# Designing a nanobody against a bacterial DUF1330 domain-containing protein

Target sequence: MSAYVIADITVNDLERYEDYKKLAPPAIAAYGGKYVARGGKAEKLEGNWEPGRVIILEFESVEKAKQFIDSPEYREARALRHKTATSKIIVVEGL

Starting nanobody, numbered sequentially rather than by an antibody scheme: DVQLQASGGGSVQAGGSLRLSCVASQNLDSDSTMGWYRQVPGSQRERVALIDYYVKEYAGSVEGRFTISRDNAKNSIYLQMNNLKPEDSAVYYCRAFGGDKYWGQGTQVTVSS

Modelled complex:
């Protein structure tokens, strides 16, 4: 079953966050992840949610997604994301 | 390949206003941050303002006086500069962060006392 990582990111330091954007793709790809959405314009259709930068990744499984986010390959990128942004991240099992 | 064209510079008296424009030669994908930098001869370029879809950032020296805005339909950003001071005199550059690093041509702003 596929899995989707969904992140809603509030960027606090745009210039340094640009460095994170360069580090993240190789780490994602190392675990078979693929971008489905990467900070595209989000438009509210209903409700009181005000998203920031929205990321959607597809992985082959929830286990692969969890391996990615805790991986050595992602460690530097993750630290930089924590310094430059506030994030809400979930993984959702797909069909 | 992205080309950026900055315009709107000129000479103005202190307290005056100018509006800079920067248009990109092709559609910048949604994962694009753009912004304005400025440079006085002999100094490094300094950040003036950055814009994402949802976030604007300003250098402290211009906050409250300058406003960055973006029109994605026109692939453009703007810098409204109000209450200009002689220390704002510089060459202003626009920049796009998506893809390869790319600086636009600069536009001269000169503020006389």
């Amino acid at each position: 079953m596929s899995a989707y990582v969904i992140a809603d990111i509030t960027v606090n330091d745009l210039e340094r966050y640009e460095d994170y954007k360069k580090l993240a793709p190789p780490a994602i790809a190392a675990y078979g992840g693929k971008y489905v959405a990467r900070g595209g314009k989000a438009e509210k259709l209903e409700g009181n949610w005000e998203p920031g930068r929205v990321i959607i990744l597809e992985f082959e499984s929830v286990e692969k997604a969890k391996q990615f986010i805790d991986s050595p390959e992602y460690r530097e990128a993750r630290a930089l994301r924590h310094k430059t942004a506030t994030s809400k991240i979930i993984v959702v099992e797909g069909l | 390949d992205v080309q950026l064209q900055a315009s709107g510079g000129g000479s103005v008296q202190a307290g005056g206003s100018l509006r800079l424009s920067c248009v990109a030669s092709q559609n910048l994908d949604s994962d694009s941050t753009m912004g304005w930098y400025r440079q006085v001869p002999g100094s490094q370029r300094e950040r003036v303002a950055l814009i994402d879809y949802y976030v604007k950032e300003y250098a402290g020296s211009v906050e409250g006086r300058f406003t960055i805005s973006r029109d994605n339909a026109k692939n453009s950003i703007y810098l409204q500069m109000n209450n200009l001071k002689p220390e704002d005199s510089a060459v202003y550059y626009c920049r796009a962060f998506g893809g390869d690093k790319y600086w636009g041509q600069g536009t001269q702003v000169t503020v006389s006392s």

Every structure and binding outcome here is a computed prediction, and nothing has been measured.

## Design 1: Y53→L

The starting nanobody is the first baseline for comparison. Its Y53, in CDR2, rests against target K41. Does Y53→L compromise binding?

Result: No, predicted binding is intact. Leucine lies against target G40 instead, which suggests that the tyrosine's contact with K41 is dispensable. The baseline stays.

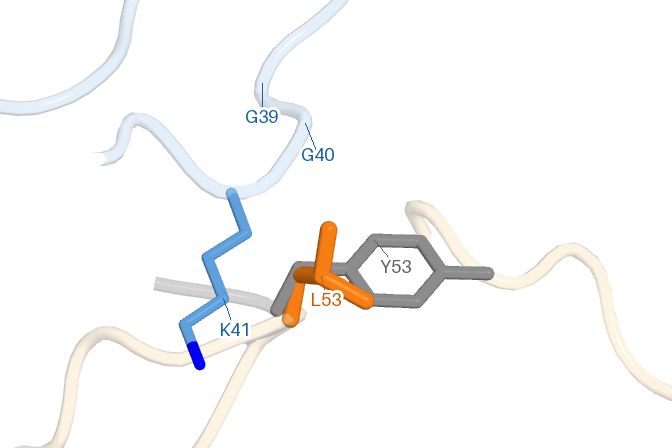
Y53→L near target G39, G40 and K41, with the old binder overlaid on the new pose, the old side chain gray, the new one orange and target residues blue. Dashes in these pictures mark polar contacts in a single prediction; the description keeps to bonds found in a majority of the models.

## Design 2: Y53→F

Y53→F removes only the hydroxyl from the binder ring that touches target K41. Does it leave affinity intact?

Result: Yes, predicted affinity is about the same. Phenylalanine settles against target G39 and G40, so the hydroxyl seems to add little. The change is not kept.

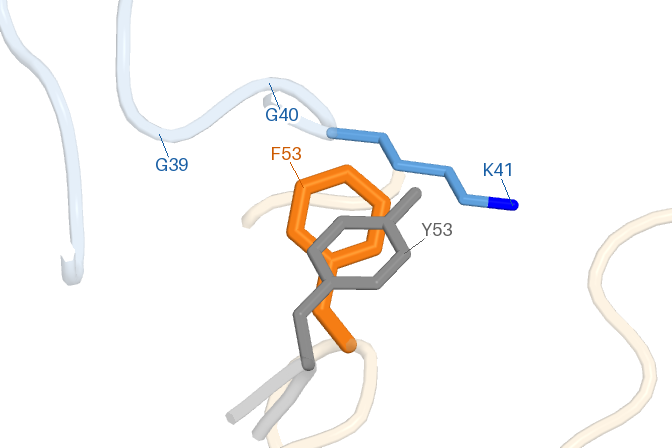
Y53→F beside target G39, G40 and K41.

## Design 3: L50→Y and F97→L

Binder L50, in CDR2, touches target L14 and E15, while F97, in CDR3, lies against target E18. Do L50→Y and F97→L weaken the interaction?

Result: No, the modelled interaction is essentially unaffected, although the pose shifts. Y50 touches target L14, and L97 reaches L14 and E15. The binder gains backbone hydrogen bonds to target E15 and E18 but loses the salt bridge from its R47 to E15. These gains and losses may cancel, and the baseline stays.

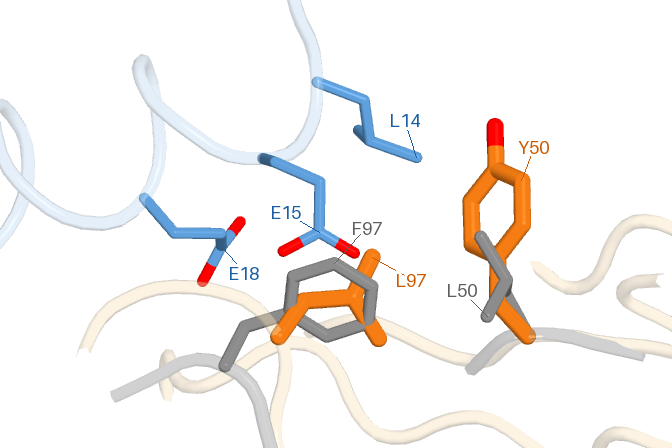
L50→Y and F97→L near target L14, E15 and E18, with the old binder overlaid on the new pose.

## Design 4: Y54→A

Binder Y54, in CDR2, hydrogen-bonds to the backbone of target A42 and touches target G52. True or false: Y54→A would boost affinity.

Result: False; predicted affinity stays level. Alanine makes no lasting contact, so the tyrosine apparently contributes little in this pose. The baseline keeps Y54.

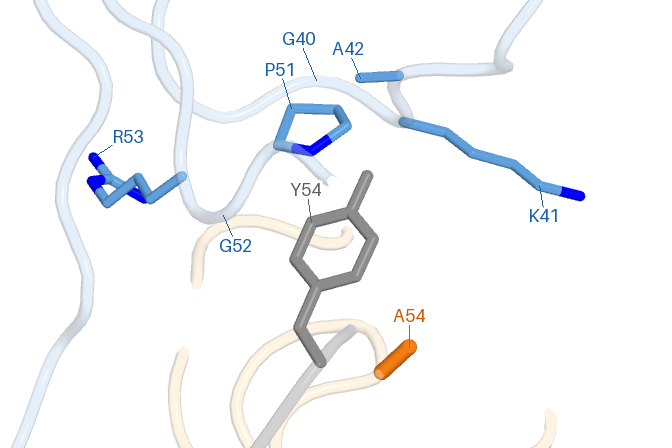
Y54→A near target G40, K41, A42, P51, G52 and R53.

## Design 5: D31→Q and F97→H

Binder D31, in CDR1, forms salt bridges with target K21, R38 and R53, and F97 contacts target E18. Do D31→Q and F97→H disrupt association?

Result: Yes, predicted association is poorer, and no reliable pose emerges. Glutamine removes the charge facing a basic cluster, while histidine makes the ring at 97 more polar. Either could be responsible, and neither is kept.

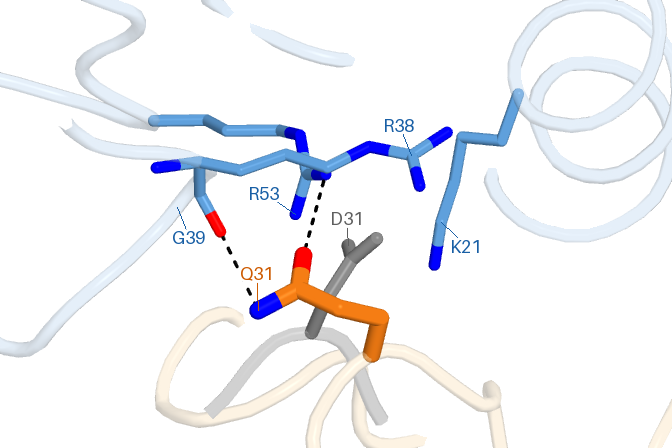
D31→Q with target K21, R38, G39 and R53.

## Design 6: L50→Y and F97→W

Binder L50 sits against target L14 and E15, and F97 against E18. Would L50→Y with F97→W likely compromise the binder's hold?

Result: Yes, the predicted hold is weaker, and the pose is uncertain. Design 3 tolerates Y50 alongside leucine at 97, so tryptophan may be too bulky, at least in this pairing. The baseline stands.

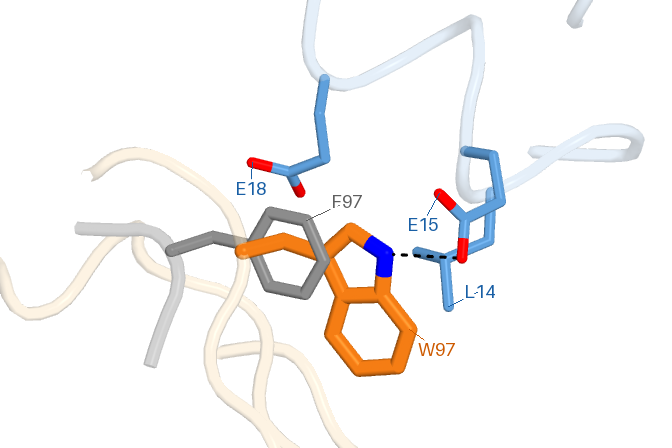
F97→W with target L14, E15 and E18.

## Design 7: Y53→F and F97→Y

Binder Y53 touches target K41, and F97 touches target E18. Do Y53→F and F97→Y compromise binding?

Result: Yes, predicted binding is compromised, and the binder has no well-defined placement. Y53→F alone is neutral in design 2, which points to F97→Y. Its added hydroxyl may be hard to accommodate against the target helix. Both changes are dropped.

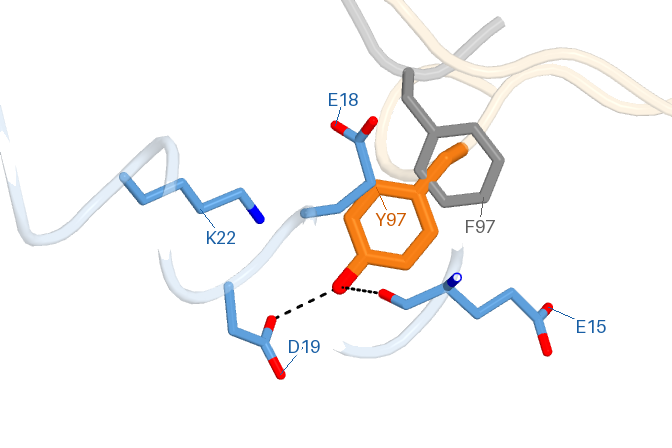
F97→Y near target E15, E18, D19 and K22.

## Design 8: Y53→N and V55→G

In the binder's CDR2, Y53 rests on target K41 and V55 on target L14. Do Y53→N and V55→G leave affinity intact?

Result: Predicted affinity actually increases. N53 hydrogen-bonds to the backbone of target G39, while G55 only grazes L14. A small amide may suit the exposed backbone of this target loop, and glycine may let CDR2 adjust, but their effects are not separated. This becomes the baseline.

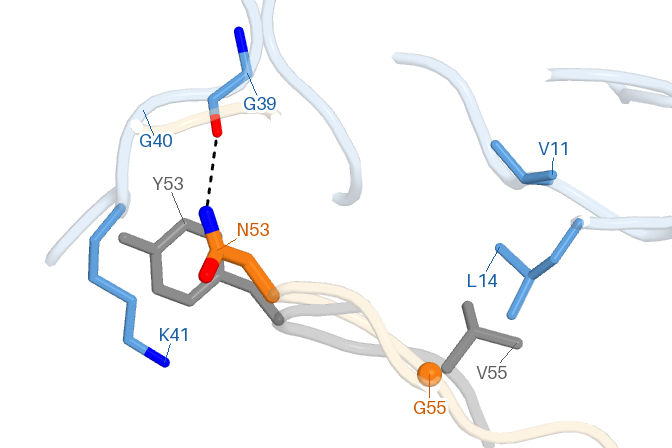
Y53→N and V55→G with target V11, L14, G39, G40 and K41.

## Design 9: N53→L and F97→S

Binder N53 bonds to the backbone of target G39, and F97 lies on target E18. Do N53→L and F97→S weaken the interaction?

Result: Yes, the predicted interaction is far weaker, with no trustworthy pose. Leucine cannot make the side-chain hydrogen bond, and serine gives up most of the ring's surface. Design 1 tolerates L53, making serine the stronger suspect, though the baseline now differs. Neither change is kept.

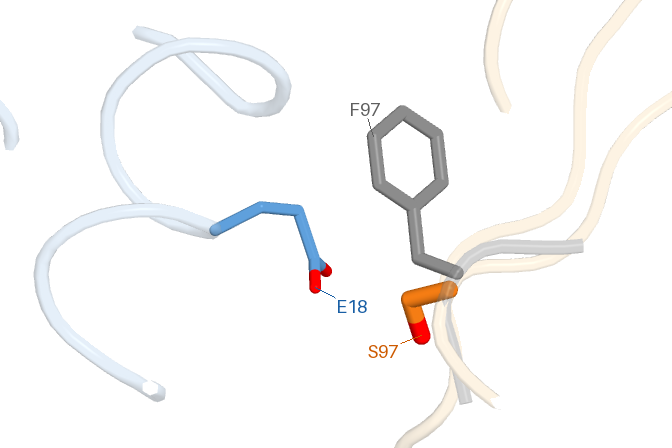
F97→S beside target E18, with the variant overlaid on the earlier design's pose.

## Design 10: D31→R and N53→P

Binder D31 pairs with target K21, R38 and R53, and N53 bonds to target G39. True or false: D31→R with N53→P would boost affinity.

Result: False; predicted affinity falls sharply, and the pose is unresolved. Arginine would bring positive charge to a positive patch, and proline would remove a hydrogen bond while constraining CDR2. Both may contribute. The baseline stays.

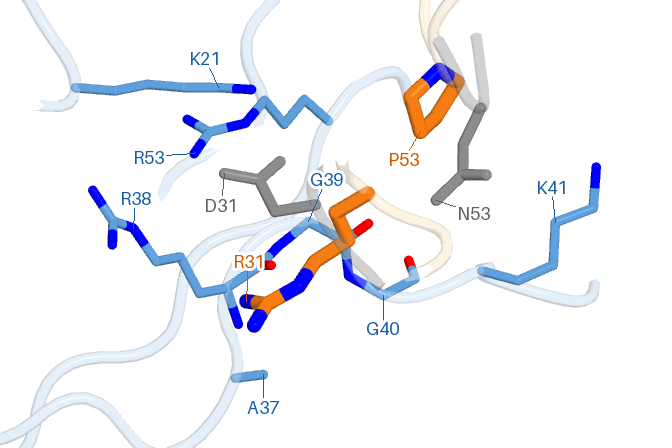
D31→R and N53→P near target K21, A37, R38, G39, G40, K41 and R53, with the variant overlaid on the earlier design's pose.

## Design 11: D31→Y and K56→N

Binder D31 makes salt bridges to target K21, R38 and R53, whereas K56, in CDR2, only brushes target L14. Do D31→Y and K56→N disrupt association?

Result: Yes, predicted association is severely disrupted, and no dependable pose is found. Trading the aspartate for a large neutral ring seems the likelier cause, although K56→N is not tested alone. Both are discarded.

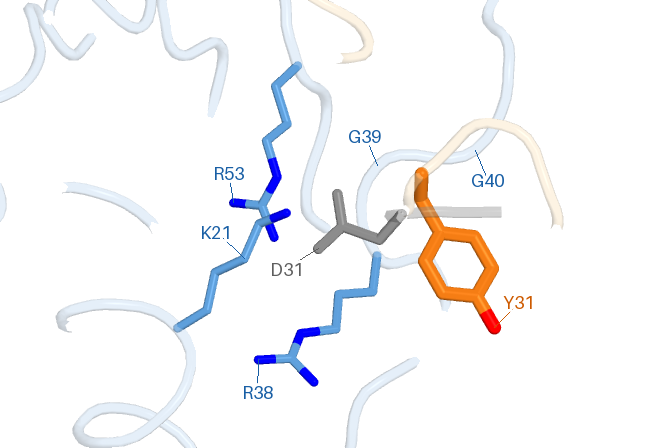
D31→Y near target K21, R38, G39, G40 and R53, with the variant overlaid on the earlier design's pose.

## Design 12: G99→D

Binder G99, in CDR3, has no consistent contact with the target. Would G99→D likely compromise the hold?

Result: Unlikely; the predicted hold tightens. D99 makes only glancing contact with target K22. Attraction between their opposite charges may help, but the contacts alone do not explain the gain. This design becomes the baseline.

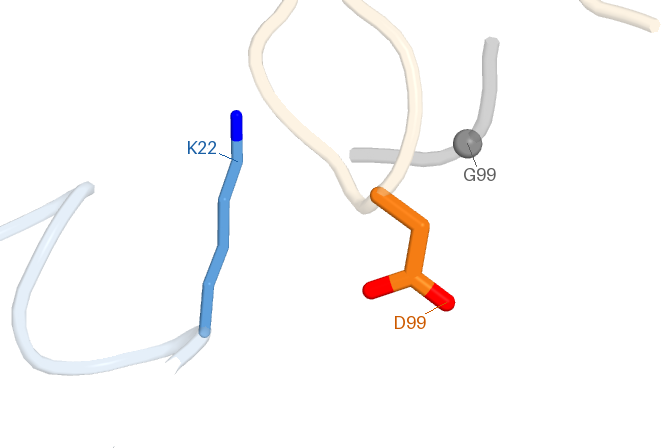
G99→D beside target K22, with the old binder overlaid on the new pose.

## Design 13: D31→Y and K101→L

Binder D31 engages target K21, R38 and R53, while K101, in CDR3, grazes target K22. Do D31→Y and K101→L compromise binding?

Result: Yes, predicted binding is far worse, with no convincing pose. Designs 11 and 13 share D31→Y and both fare badly, which suggests that the lost salt bridges matter. The effect of L101 itself is unknown, and the baseline stays.

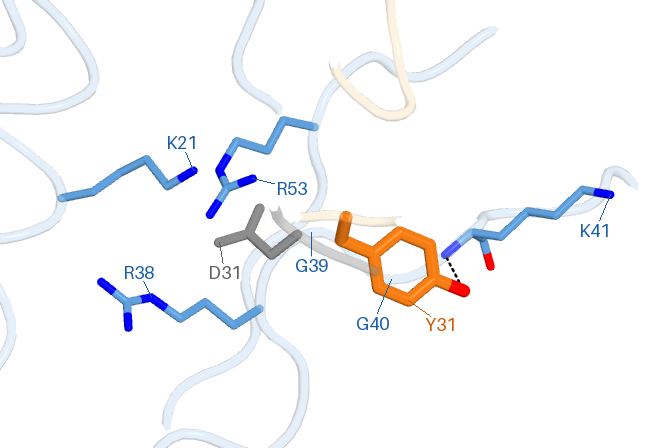
D31→Y with target K21, R38, G39, G40, K41 and R53.

## Design 14: D52→N and K101→Y

Binder D52, in CDR2, makes marginal contact with target L14, as K101 does with target K22. Do D52→N and K101→Y leave affinity intact?

Result: Predicted affinity actually rises substantially. N52 remains peripheral, but Y101 lies against target E18 and K22 and hydrogen-bonds to D19 and to the backbone of E18 and D19. Binder R47 gains a salt bridge to target D13, and binder Y54 trades bonds to the G39 and G40 backbone for contact with target V11.

Tyrosine offers the helix both a broad surface and a hydroxyl, and it removes a positive charge near K22. That plausibly explains much of the gain, though N52 may share the credit. Both changes enter the baseline.

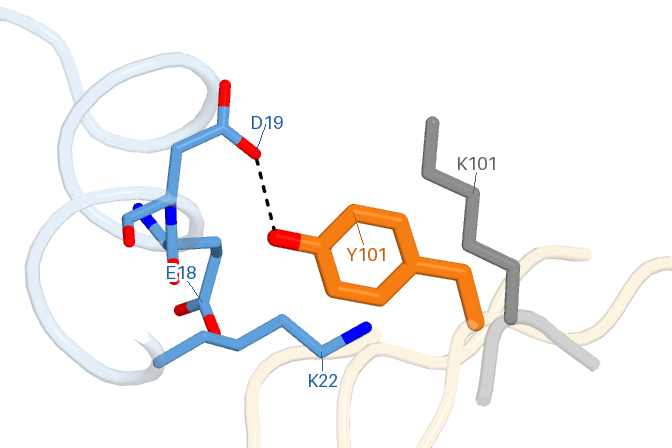
K101→Y with target E18, D19 and K22.

## Design 15: F97→L and Y101→V

Binder F97 touches target E18, and Y101 engages E18, D19 and K22. Do F97→L and Y101→V weaken the interaction?

Result: Yes, the modelled interaction weakens. L97 still touches E18, but V101 loses steady contact with the target. Salt bridges from binder R47 to target D13 and from binder D100 to target K22 also disappear. Valine's short reach and lack of a hydroxyl are the likelier causes, although the changes are not separated. The baseline stands.

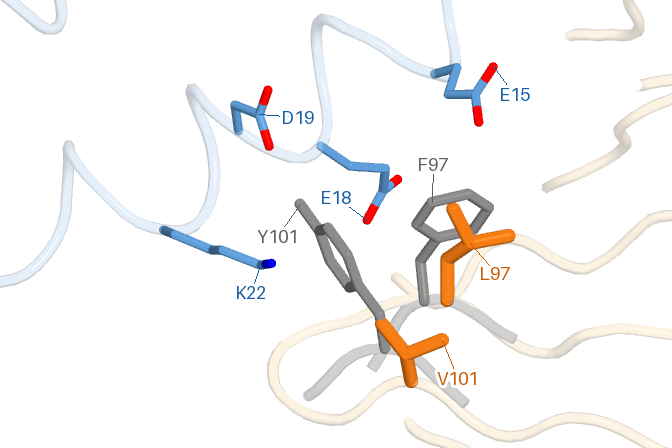
F97→L and Y101→V with target E15, E18, D19 and K22.

## Design 16: L28→I and S32→N

Neither L28 nor S32, both in the binder's CDR1, keeps contact with the target. True or false: L28→I with S32→N would boost affinity.

Result: True, predicted affinity goes up. I28 stays out of contact, while N32 hydrogen-bonds to target E18. Backbone bonds form from binder T33 to E18 and from binder D99 to target K22, although D31 lets go of target R38. Asparagine's longer reach may explain the gain, but an indirect effect of I28 is possible. Both changes are carried forward.

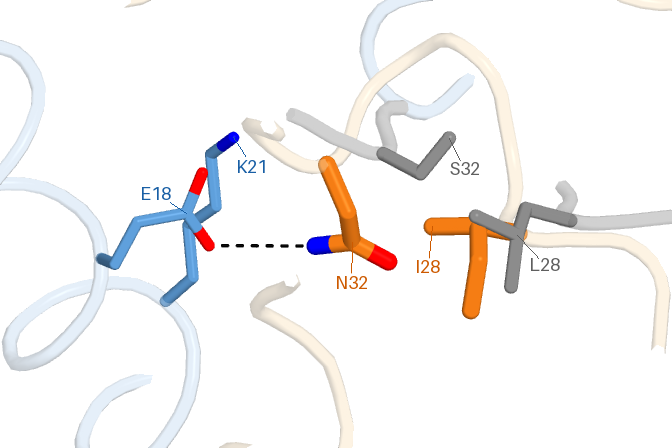
L28→I and S32→N with target E18 and K21.

## Design 17: D31→K

Binder D31 now forms salt bridges with target K21 and R53, bonds to K21 through its backbone and touches G39. Does D31→K disrupt association?

Result: Yes, predicted association is weaker. K31 keeps the backbone bond and the G39 contact, but both salt bridges vanish. Binder N32 switches from target E18 to K21, and binder Y54 loses its bond to K21. This single change supports the inference that the basic patch favors an acidic partner. D31 stays.

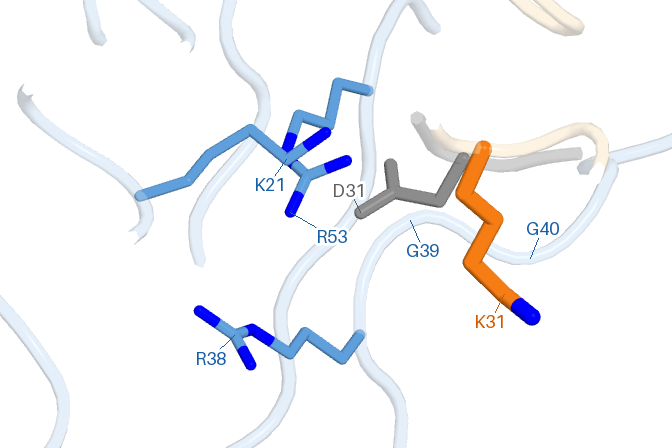
D31→K with target K21, R38, G39, G40 and R53.

## Design 18: D31→H and Y54→G

Binder D31 pairs with target K21 and R53. Binder Y54 now lies against target V11, K21 and R53 and hydrogen-bonds to K21. Would D31→H with Y54→G likely compromise the hold?

Result: Yes, the predicted hold is far weaker. H31 makes no salt bridges, G54 has no lasting contact, and binder N32 again leaves target E18 for K21. Y54 is dispensable in design 4, but it may matter more in its present setting, where both changes strip partners from the same basic residues. Neither is kept.

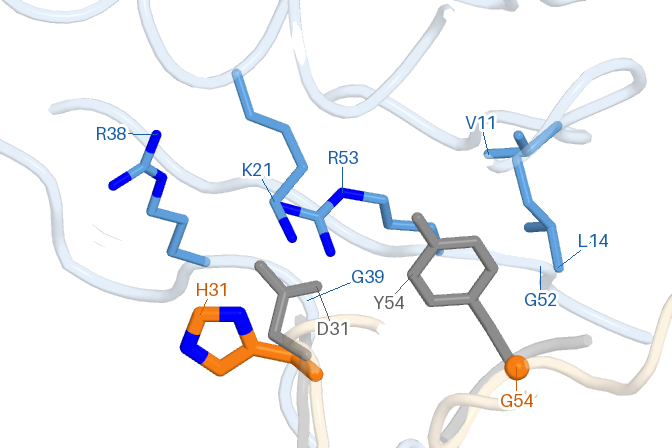
D31→H and Y54→G with target V11, L14, K21, R38, G39, G52 and R53.

## Design 19: N53→L and F97→S

Binder N53 bonds to the backbone of target G39, and F97 now covers target E15 and E18. Do N53→L and F97→S compromise binding on this baseline?

Result: Yes, predicted binding drops steeply, as in design 9. L53 touches target K41 and loses the G39 bond. S97 hydrogen-bonds to E18 but no longer reaches E15. Binder N32 and the T33 backbone lose their bonds to E18, and binder Y37 stops packing against E15. Serine's new bond apparently cannot offset these losses, and the baseline stays.

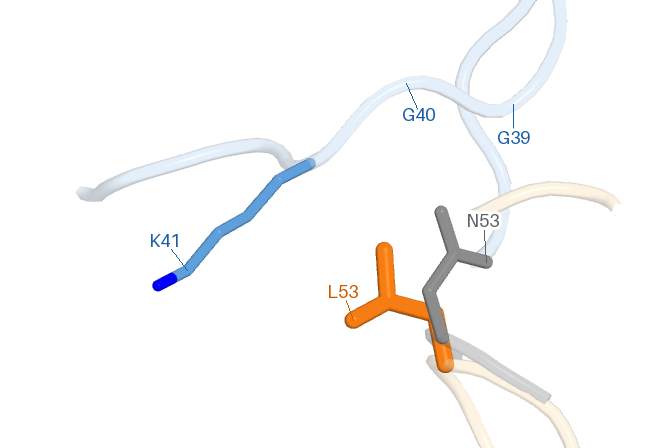
N53→L beside target G39, G40 and K41.

## What this target wants from a binder

Design 16 is the best overall, with a confidently modelled interface and far better predicted binding than the start. It carries L28→I, S32→N, D52→N, Y53→N, V55→G, G99→D and K101→Y.

Final sequence: DVQLQASGGGSVQAGGSLRLSCVASQNIDSDNTMGWYRQVPGSQRERVALINNYGKEYAGSVEGRFTISRDNAKNSIYLQMNNLKPEDSAVYYCRAFGDDYYWGQGTQVTVSS

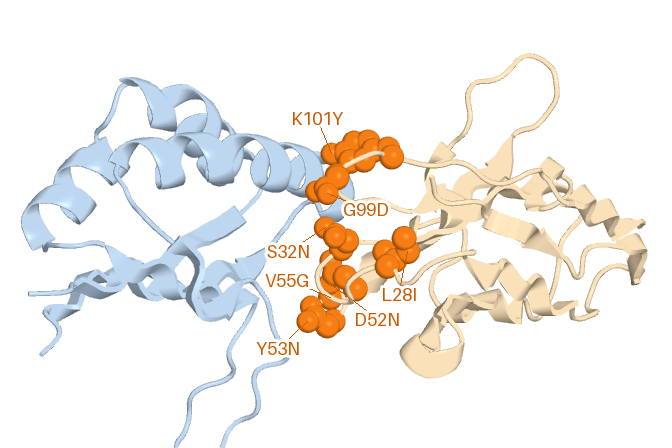
The whole final complex, with the target pale blue, the binder pale orange and side chains that differ from the start shown as orange spheres.

Along the target's helical stretch from L14 to K22, the predictions favor packing reinforced by hydrogen bonds. Binder 97 suits a nonpolar side chain of moderate size, with phenylalanine retained and leucine tolerated in one pairing. Tyrosine at binder 101 spans target E18, D19 and K22. Binder N32 and T33 supply polar partners for E18, and aspartate at binder 99 is favored near K22.

Binder L50 and E57 rest on target L14, while binder Y37, R47 and R95 meet target E15 with a hydrogen bond and salt bridges. Of these, only L50 is varied, so their importance is inferred from contacts.

At target K21 and R53, the predictions favor aspartate at binder 31, with the Y54 ring alongside. Asparagine at binder 53, introduced together with G55, suits the backbone of target G39.

The predictions argue against positive or neutral replacements for D31, against histidine, tryptophan, tyrosine or serine at 97, and against shrinking Y101 or, in the final pose, Y54. Apart from D31→K, these warnings come from paired changes, so the blame on any one residue is less certain.